# Side-chain replacements in a nanobody against a VapC toxin

The target is a VapC family toxin from a type II toxin-antitoxin system of Sphingomonas.

Target sequence: MIRALDTNILLRLLTGDDADQARVARSIIDEDFIVTATVFIETAWVLRSRYGWNRTKLAQGLRMVIDLPHAVSVPDHAAWAIDRLEAGADFADMMHIATAAGATRFATFDQGVAKKAGAAAPLSIETLA

Starting nanobody, numbered sequentially along the chain: QVQLVESGGGLVQAGGSLRLSCAASGSVSSLFAMGWYRQAPGKERELVAAIEVLIGDTYYADSVKGRFTISRDNAKNTVYLQMNSLKPEDTAVYYCAAAEGNDRPDYWGQGTQVTVSS

All structures and effects on binding described here are computed predictions, not measurements.

## Step 1

Problem: The starting nanobody is the first template, meaning the best design so far. What happens on changing its CDR2 residue Ile55 to Gly?

Solution: The variant comes out behind in the prediction. Ile55 lies against the target's Leu14, Trp53, Gln60 and Gly61, whereas the glycine variant cannot be placed reliably. Losing the side chain probably uncovers this largely nonpolar patch and loosens the loop. Ile55 stays.

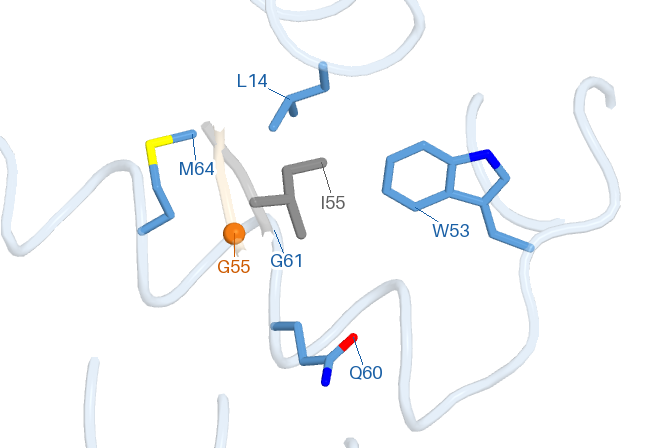
Ile55 to Gly, overlaid on the template's pose, with the old residue gray, the new one orange and target Leu14, Trp53, Gln60 and Gly61 blue. Throughout, dashed lines are the polar contacts of just the one model drawn; a bond that most other predictions lack is treated as absent in the text.

## Step 2

Problem: How does Ser29 to Thr in CDR1 fare alongside Val53 to Ile and Ile55 to Val in CDR2?

Solution: The prediction is about level, so the template stands. Thr29 keeps the backbone hydrogen bond to target Arg26, and neither residue at 53 makes a lasting contact. The shorter Val55 loses target Trp53 but retains Leu14, Gln60 and Gly61, adding a backbone hydrogen bond to Gln60. These conservative replacements seem to preserve most of the fit.

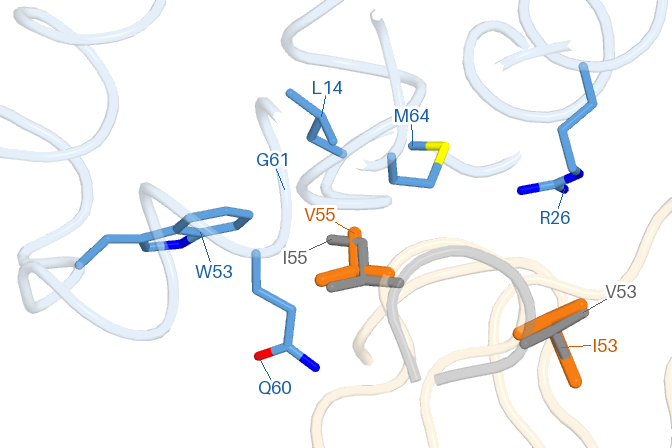
Ile55 to Val and Val53 to Ile, with target Leu14, Trp53, Gln60 and Gly61.

## Step 3

Problem: What follows from changing Ser30 to Tyr in CDR1?

Solution: This design comes out ahead in the prediction and becomes the template. Serine only grazes target Arg23, while tyrosine rests against both Arg23 and Arg26, plausibly because a broad ring suits arginine's long chain and flat charged end. Elsewhere, binder Leu54 now meets Arg26, and binder Glu100 forms a salt bridge with Arg23.

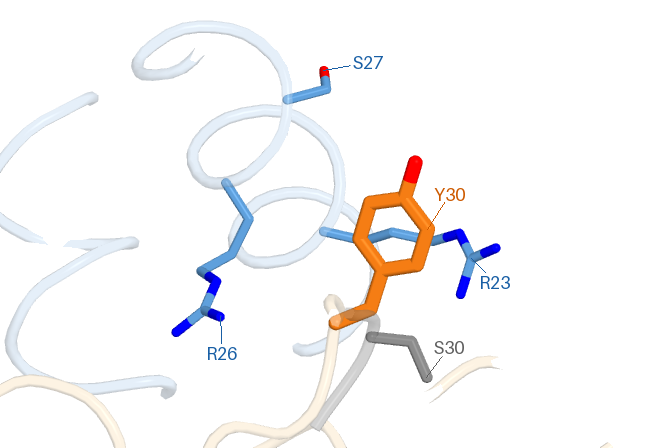
Ser30 to Tyr beside target Arg23, Arg26 and Ser27.

## Step 4

Problem: What is the effect of Ser29 to Tyr with Leu31 to Tyr, both in CDR1?

Solution: The pair falls far behind in the prediction and is dropped. Tyr29 keeps the backbone hydrogen bond to target Arg26, but position 31 loses its own, while binder Glu100 gains one. Binder Tyr30 stops packing against both target arginines, and Leu54 leaves Arg26. Three consecutive tyrosines may crowd the loop.

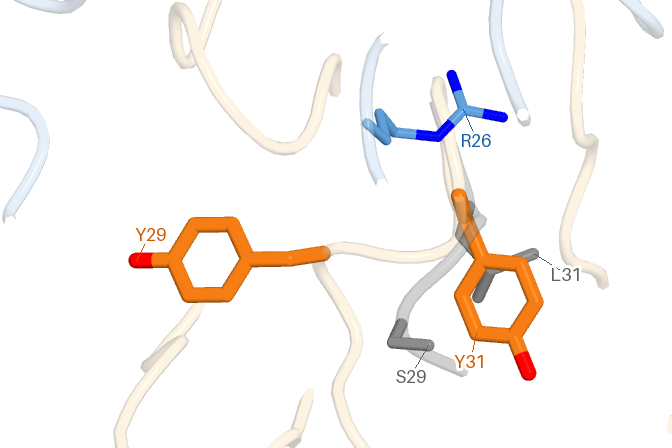
Ser29 to Tyr and Leu31 to Tyr near target Arg26.

## Step 5

Problem: Where does Phe32 to His in CDR1, with Asp57 to Glu in CDR2, leave the design?

Solution: It lands far behind in the prediction, with no dependable binding geometry, and is discarded. In the template, Phe32 covers target Leu14, Thr15 and Gly16, and Asp57 forms a salt bridge with target Lys57. Histidine is more polar than phenylalanine, and glutamate carries its charge farther out than aspartate; either could spoil the fit.

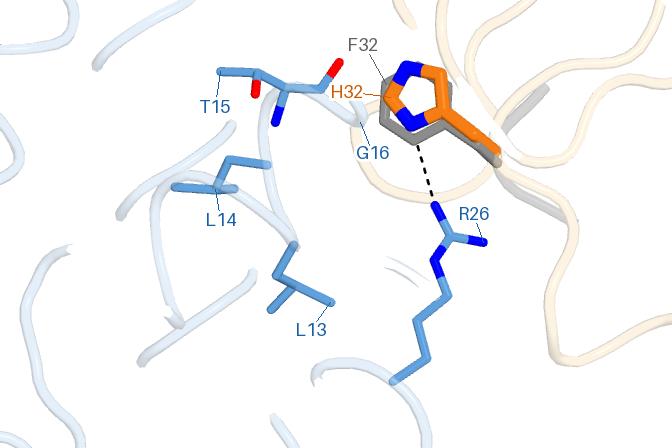
Phe32 to His beside target Leu14, Thr15 and Gly16.

## Step 6

Problem: What does Leu31 to Tyr do alone?

Solution: It roughly ties in the prediction and is not adopted. Position 31 loses its backbone hydrogen bond to target Arg26 while binder Tyr30 and Glu100 each gain one, and some packing on target Arg23, Arg26 and Asp17 disappears. The comparison points to Tyr29, among those neighbours, as the source of the setback in step 4.

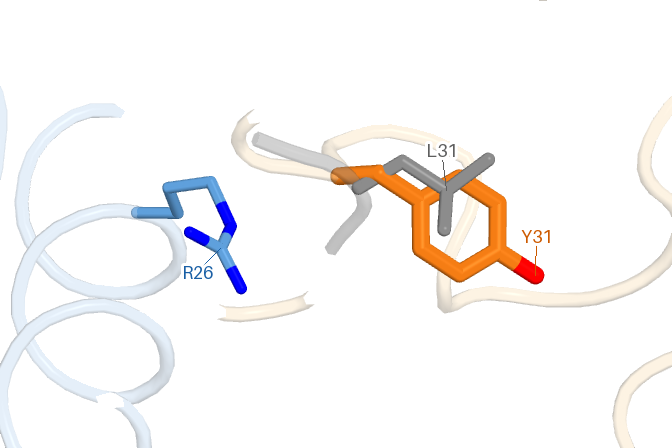
Leu31 to Tyr near target Arg26.

## Step 7

Problem: How do Tyr30 to Ser, Leu31 to Tyr and Asp57 to Tyr fare together?

Solution: The prediction puts them ahead, and all three enter the template. Tyr57 gives up the salt bridge but still lies against target Lys57, whose long hydrocarbon stem can suit a ring. New backbone hydrogen bonds link binder Ile55 and Gly56 to target Gln60, and binder Ser30 and Glu100 to target Arg26, although Tyr30's packing is gone. Tyr57 is a plausible contributor, but this step does not isolate it.

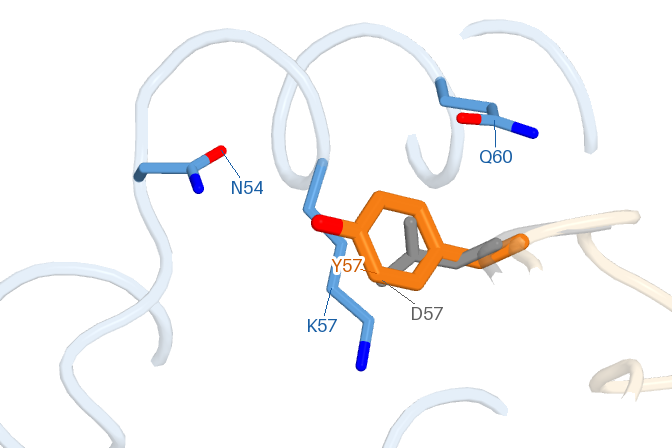
Asp57 to Tyr beside target Asn54, Lys57 and Gln60.

## Step 8

Problem: What results from one replacement in each CDR: Phe32 to Tyr, Leu54 to Ile and Asn102 to His?

Solution: The variant trails far behind in the prediction and is set aside. Its placement is uncertain, so only the old contacts offer clues. Phe32 covers target Leu14 to Gly16, Leu54 meets target Leu13, Ile29 and Met64, and Asn102 hydrogen-bonds to the backbone of target Thr15 and Gly16. An added hydroxyl, a shifted branch or a bulkier ring could each disturb these fits.

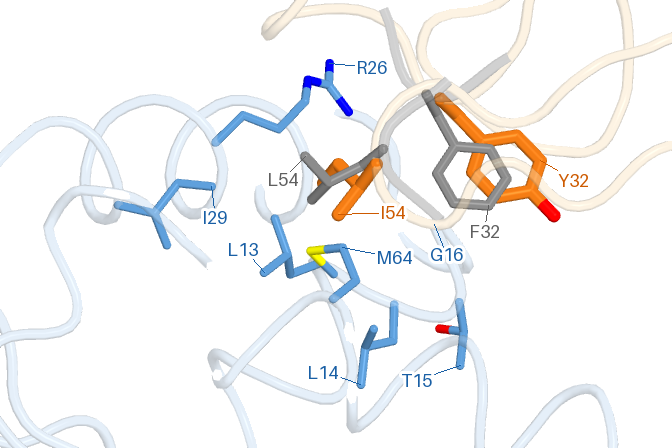
Phe32 to Tyr and Leu54 to Ile, overlaid on the template's pose, with target Leu13 to Gly16, Ile29 and Met64.

## Step 9

Problem: What happens with Leu54 to Val in CDR2 and Glu100 to Asp in CDR3?

Solution: The template stays, as this pair comes out far behind in the prediction, without a trustworthy arrangement. Both replacements keep their chemical character but shorten the side chain. Valine may fall short of target Leu13, Ile29 and Met64, or aspartate may miss the salt bridge to target Arg23.

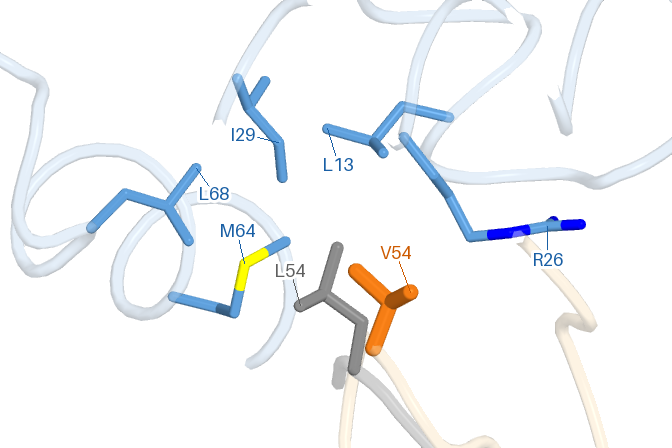
Leu54 to Val, overlaid on the template's pose, with target Leu13, Ile29 and Met64.

## Step 10

Problem: How does the design respond to Tyr57 to Gly in CDR2?

Solution: It drops far behind in the prediction, so Tyr57 remains. Glycine loses the packing on target Lys57 and only brushes Gln60. Binder Ile55 also leaves target Gly61, and Gly56 loses its hydrogen bond to target Gln60. The tyrosine appears both to supply contact and to steady its loop.

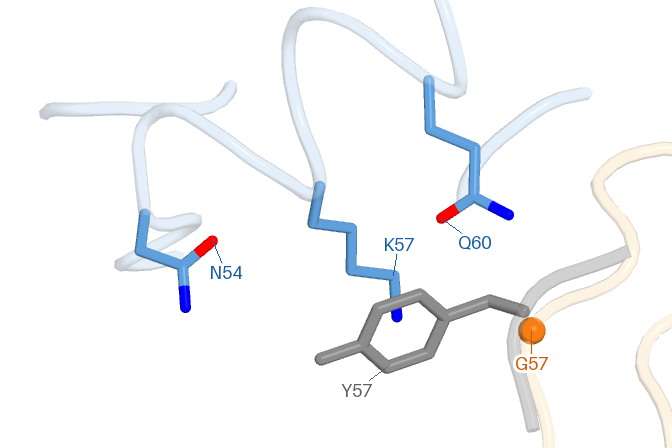
Tyr57 to Gly beside target Asn54, Lys57 and Gln60.

## Step 11

Problem: What comes of Tyr31 to Leu with Phe32 to Tyr in CDR1?

Solution: The pair finishes behind in the prediction and is not kept. Tyr32 hydrogen-bonds to the backbone of target Leu14 and Thr15 but no longer packs against Leu14. Position 31 stays marginal, and binder Glu100 loses its backbone bond to target Arg26. The new bonds apparently do not repay the losses, though either replacement could be responsible.

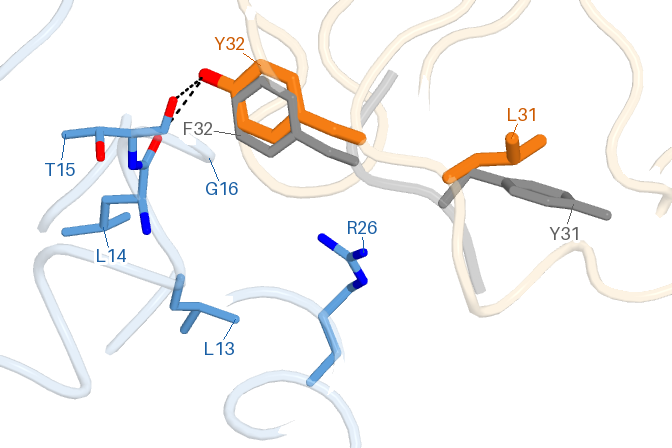
Phe32 to Tyr and Tyr31 to Leu, with target Leu14, Thr15, Gly16 and Arg26.

## Step 12

Problem: How does Ser29 to Tyr in CDR1 fare with Tyr59 to Ser in CDR2?

Solution: The combination moves ahead in the prediction and becomes the template. Where Ser29 hardly reaches target Arg26, Tyr29 makes a backbone hydrogen bond to it and rests on target Ile29 and Asp30. Position 59 loses its hydrogen bond to target Lys57, and Leu54 leaves target Leu13. The ring's added contact is the likelier benefit, though it is not isolated. Unlike in step 4, its neighbour is a small Ser30, which may leave it room.

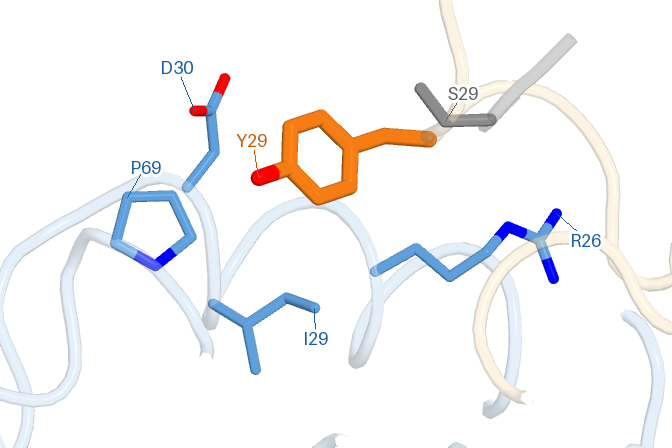
Ser29 to Tyr beside target Arg26, Ile29, Asp30 and Pro69.

## Step 13

Problem: What is the effect of Tyr29 to Glu in CDR1 with Glu100 to Tyr in CDR3?

Solution: The prediction places it far behind, and neither is retained. Glu29 loses the packing on target Ile29 and Asp30, and the latter's negative charge may repel it. Tyr100 touches target Arg23 but forfeits the salt bridge, along with the backbone bond to Arg26. Both changes plausibly worsen the charge match.

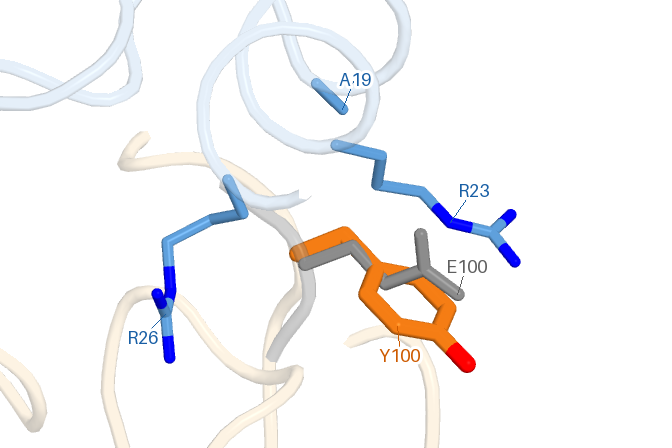
Glu100 to Tyr beside target Ala19, Arg23 and Arg26.

## Step 14

Problem: What does Phe32 to Leu do in CDR1?

Solution: This single replacement sends the design far behind in the prediction, leaving its position on the target unresolved. Leucine is also hydrophobic, so the surface of target Leu14, Thr15 and Gly16 seems to need the size and flatness of a ring as well. Phe32 stays.

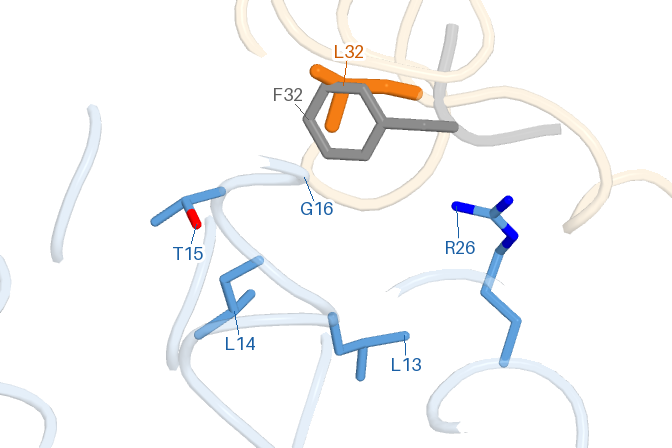
Phe32 to Leu beside target Leu14, Thr15 and Gly16.

## Step 15

Problem: What follows from Ser30 to Gln in CDR1?

Solution: Glutamine comes out behind in the prediction, so serine remains. The backbone hydrogen bond to target Arg26 survives, but binder Tyr29 lifts off target Ile29 and Asp30, and Ile55 trades target Leu14 for Lys57 and Met64. Since tyrosine at 30 helps in step 3, bulk here may be costly mainly when position 29 is also large.

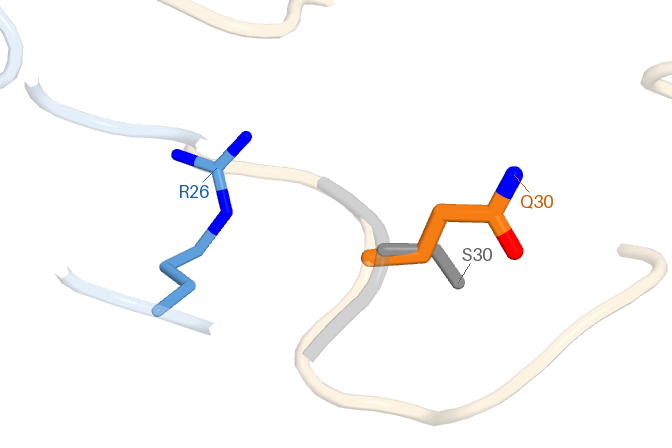
Ser30 to Gln near target Arg26.

## Step 16

Problem: How does Tyr31 to Leu fare by itself?

Solution: It slips behind in the prediction, and Tyr31 is kept. Both residues only skim target Arg26, so direct contacts do not explain the result. The shifts at binder Tyr29 and Ile55 from step 15 recur, suggesting that Tyr31 helps position this version of CDR1.

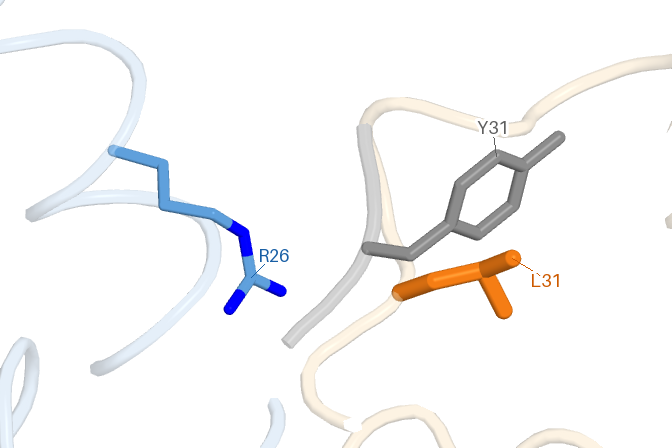
Tyr31 to Leu near target Arg26.

## Step 17

Problem: What happens on changing Gly101 to Met in CDR3?

Solution: The variant ends up far behind in the prediction, with no reliable placement, and the template stands. Gly101 makes only glancing contact with target Gly16 and Ala19. Methionine may not fit there, or may prevent a backbone shape that positions binder Glu100 and Asn102.

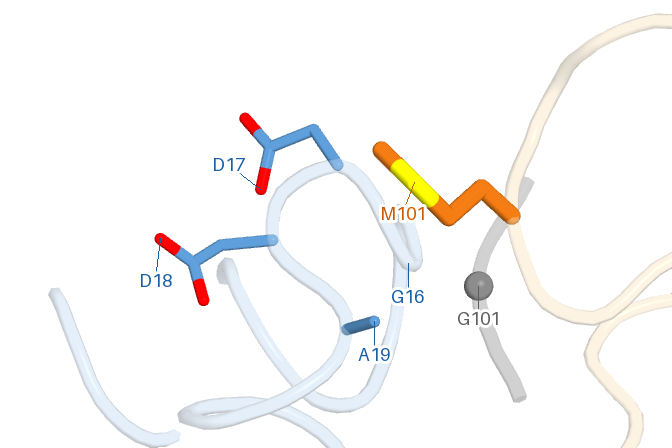
Gly101 to Met beside target Gly16, Asp17, Asp18 and Ala19.

## What this target wants from a binder

The best design is the template from step 12, far ahead of the starting nanobody in the prediction and with a confidently modelled interface. It carries Ser29 to Tyr, Leu31 to Tyr, Asp57 to Tyr and Tyr59 to Ser.

Final sequence: QVQLVESGGGLVQAGGSLRLSCAASGSVYSYFAMGWYRQAPGKERELVAAIEVLIGYTSYADSVKGRFTISRDNAKNTVYLQMNSLKPEDTAVYYCAAAEGNDRPDYWGQGTQVTVSS

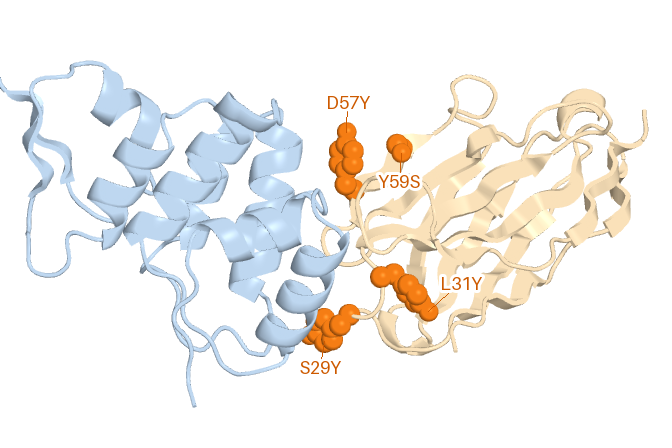
The final complex, with the target pale blue, the binder pale orange and the side chains that differ from the start as orange spheres.

The predictions favor a nonpolar core: Phe32 over target Leu14 to Gly16, Leu54 on target Met64, and a branched side chain at 55 against target Leu14, Gln60 and Gly61, with isoleucine also reaching Trp53. Around it they favor Tyr57 along target Lys57 and Tyr29 on target Ile29 and Asp30, the latter ring apparently supported by the binder's small Ser30 and by Tyr31.

The favored design also pairs binder Glu52 with target Lys57 and Glu100 with target Arg23, while Asn102 bonds to the backbone of target Thr15 and Gly16. None of these three binder residues is tested alone.

The predictions argue against glycine at binder positions 55 or 57, leucine at 32, methionine at 101 and large side chains at both 29 and 30. Polar rings at 32 and shorter residues at 54 and 100 also fare poorly, though they appear only in combinations.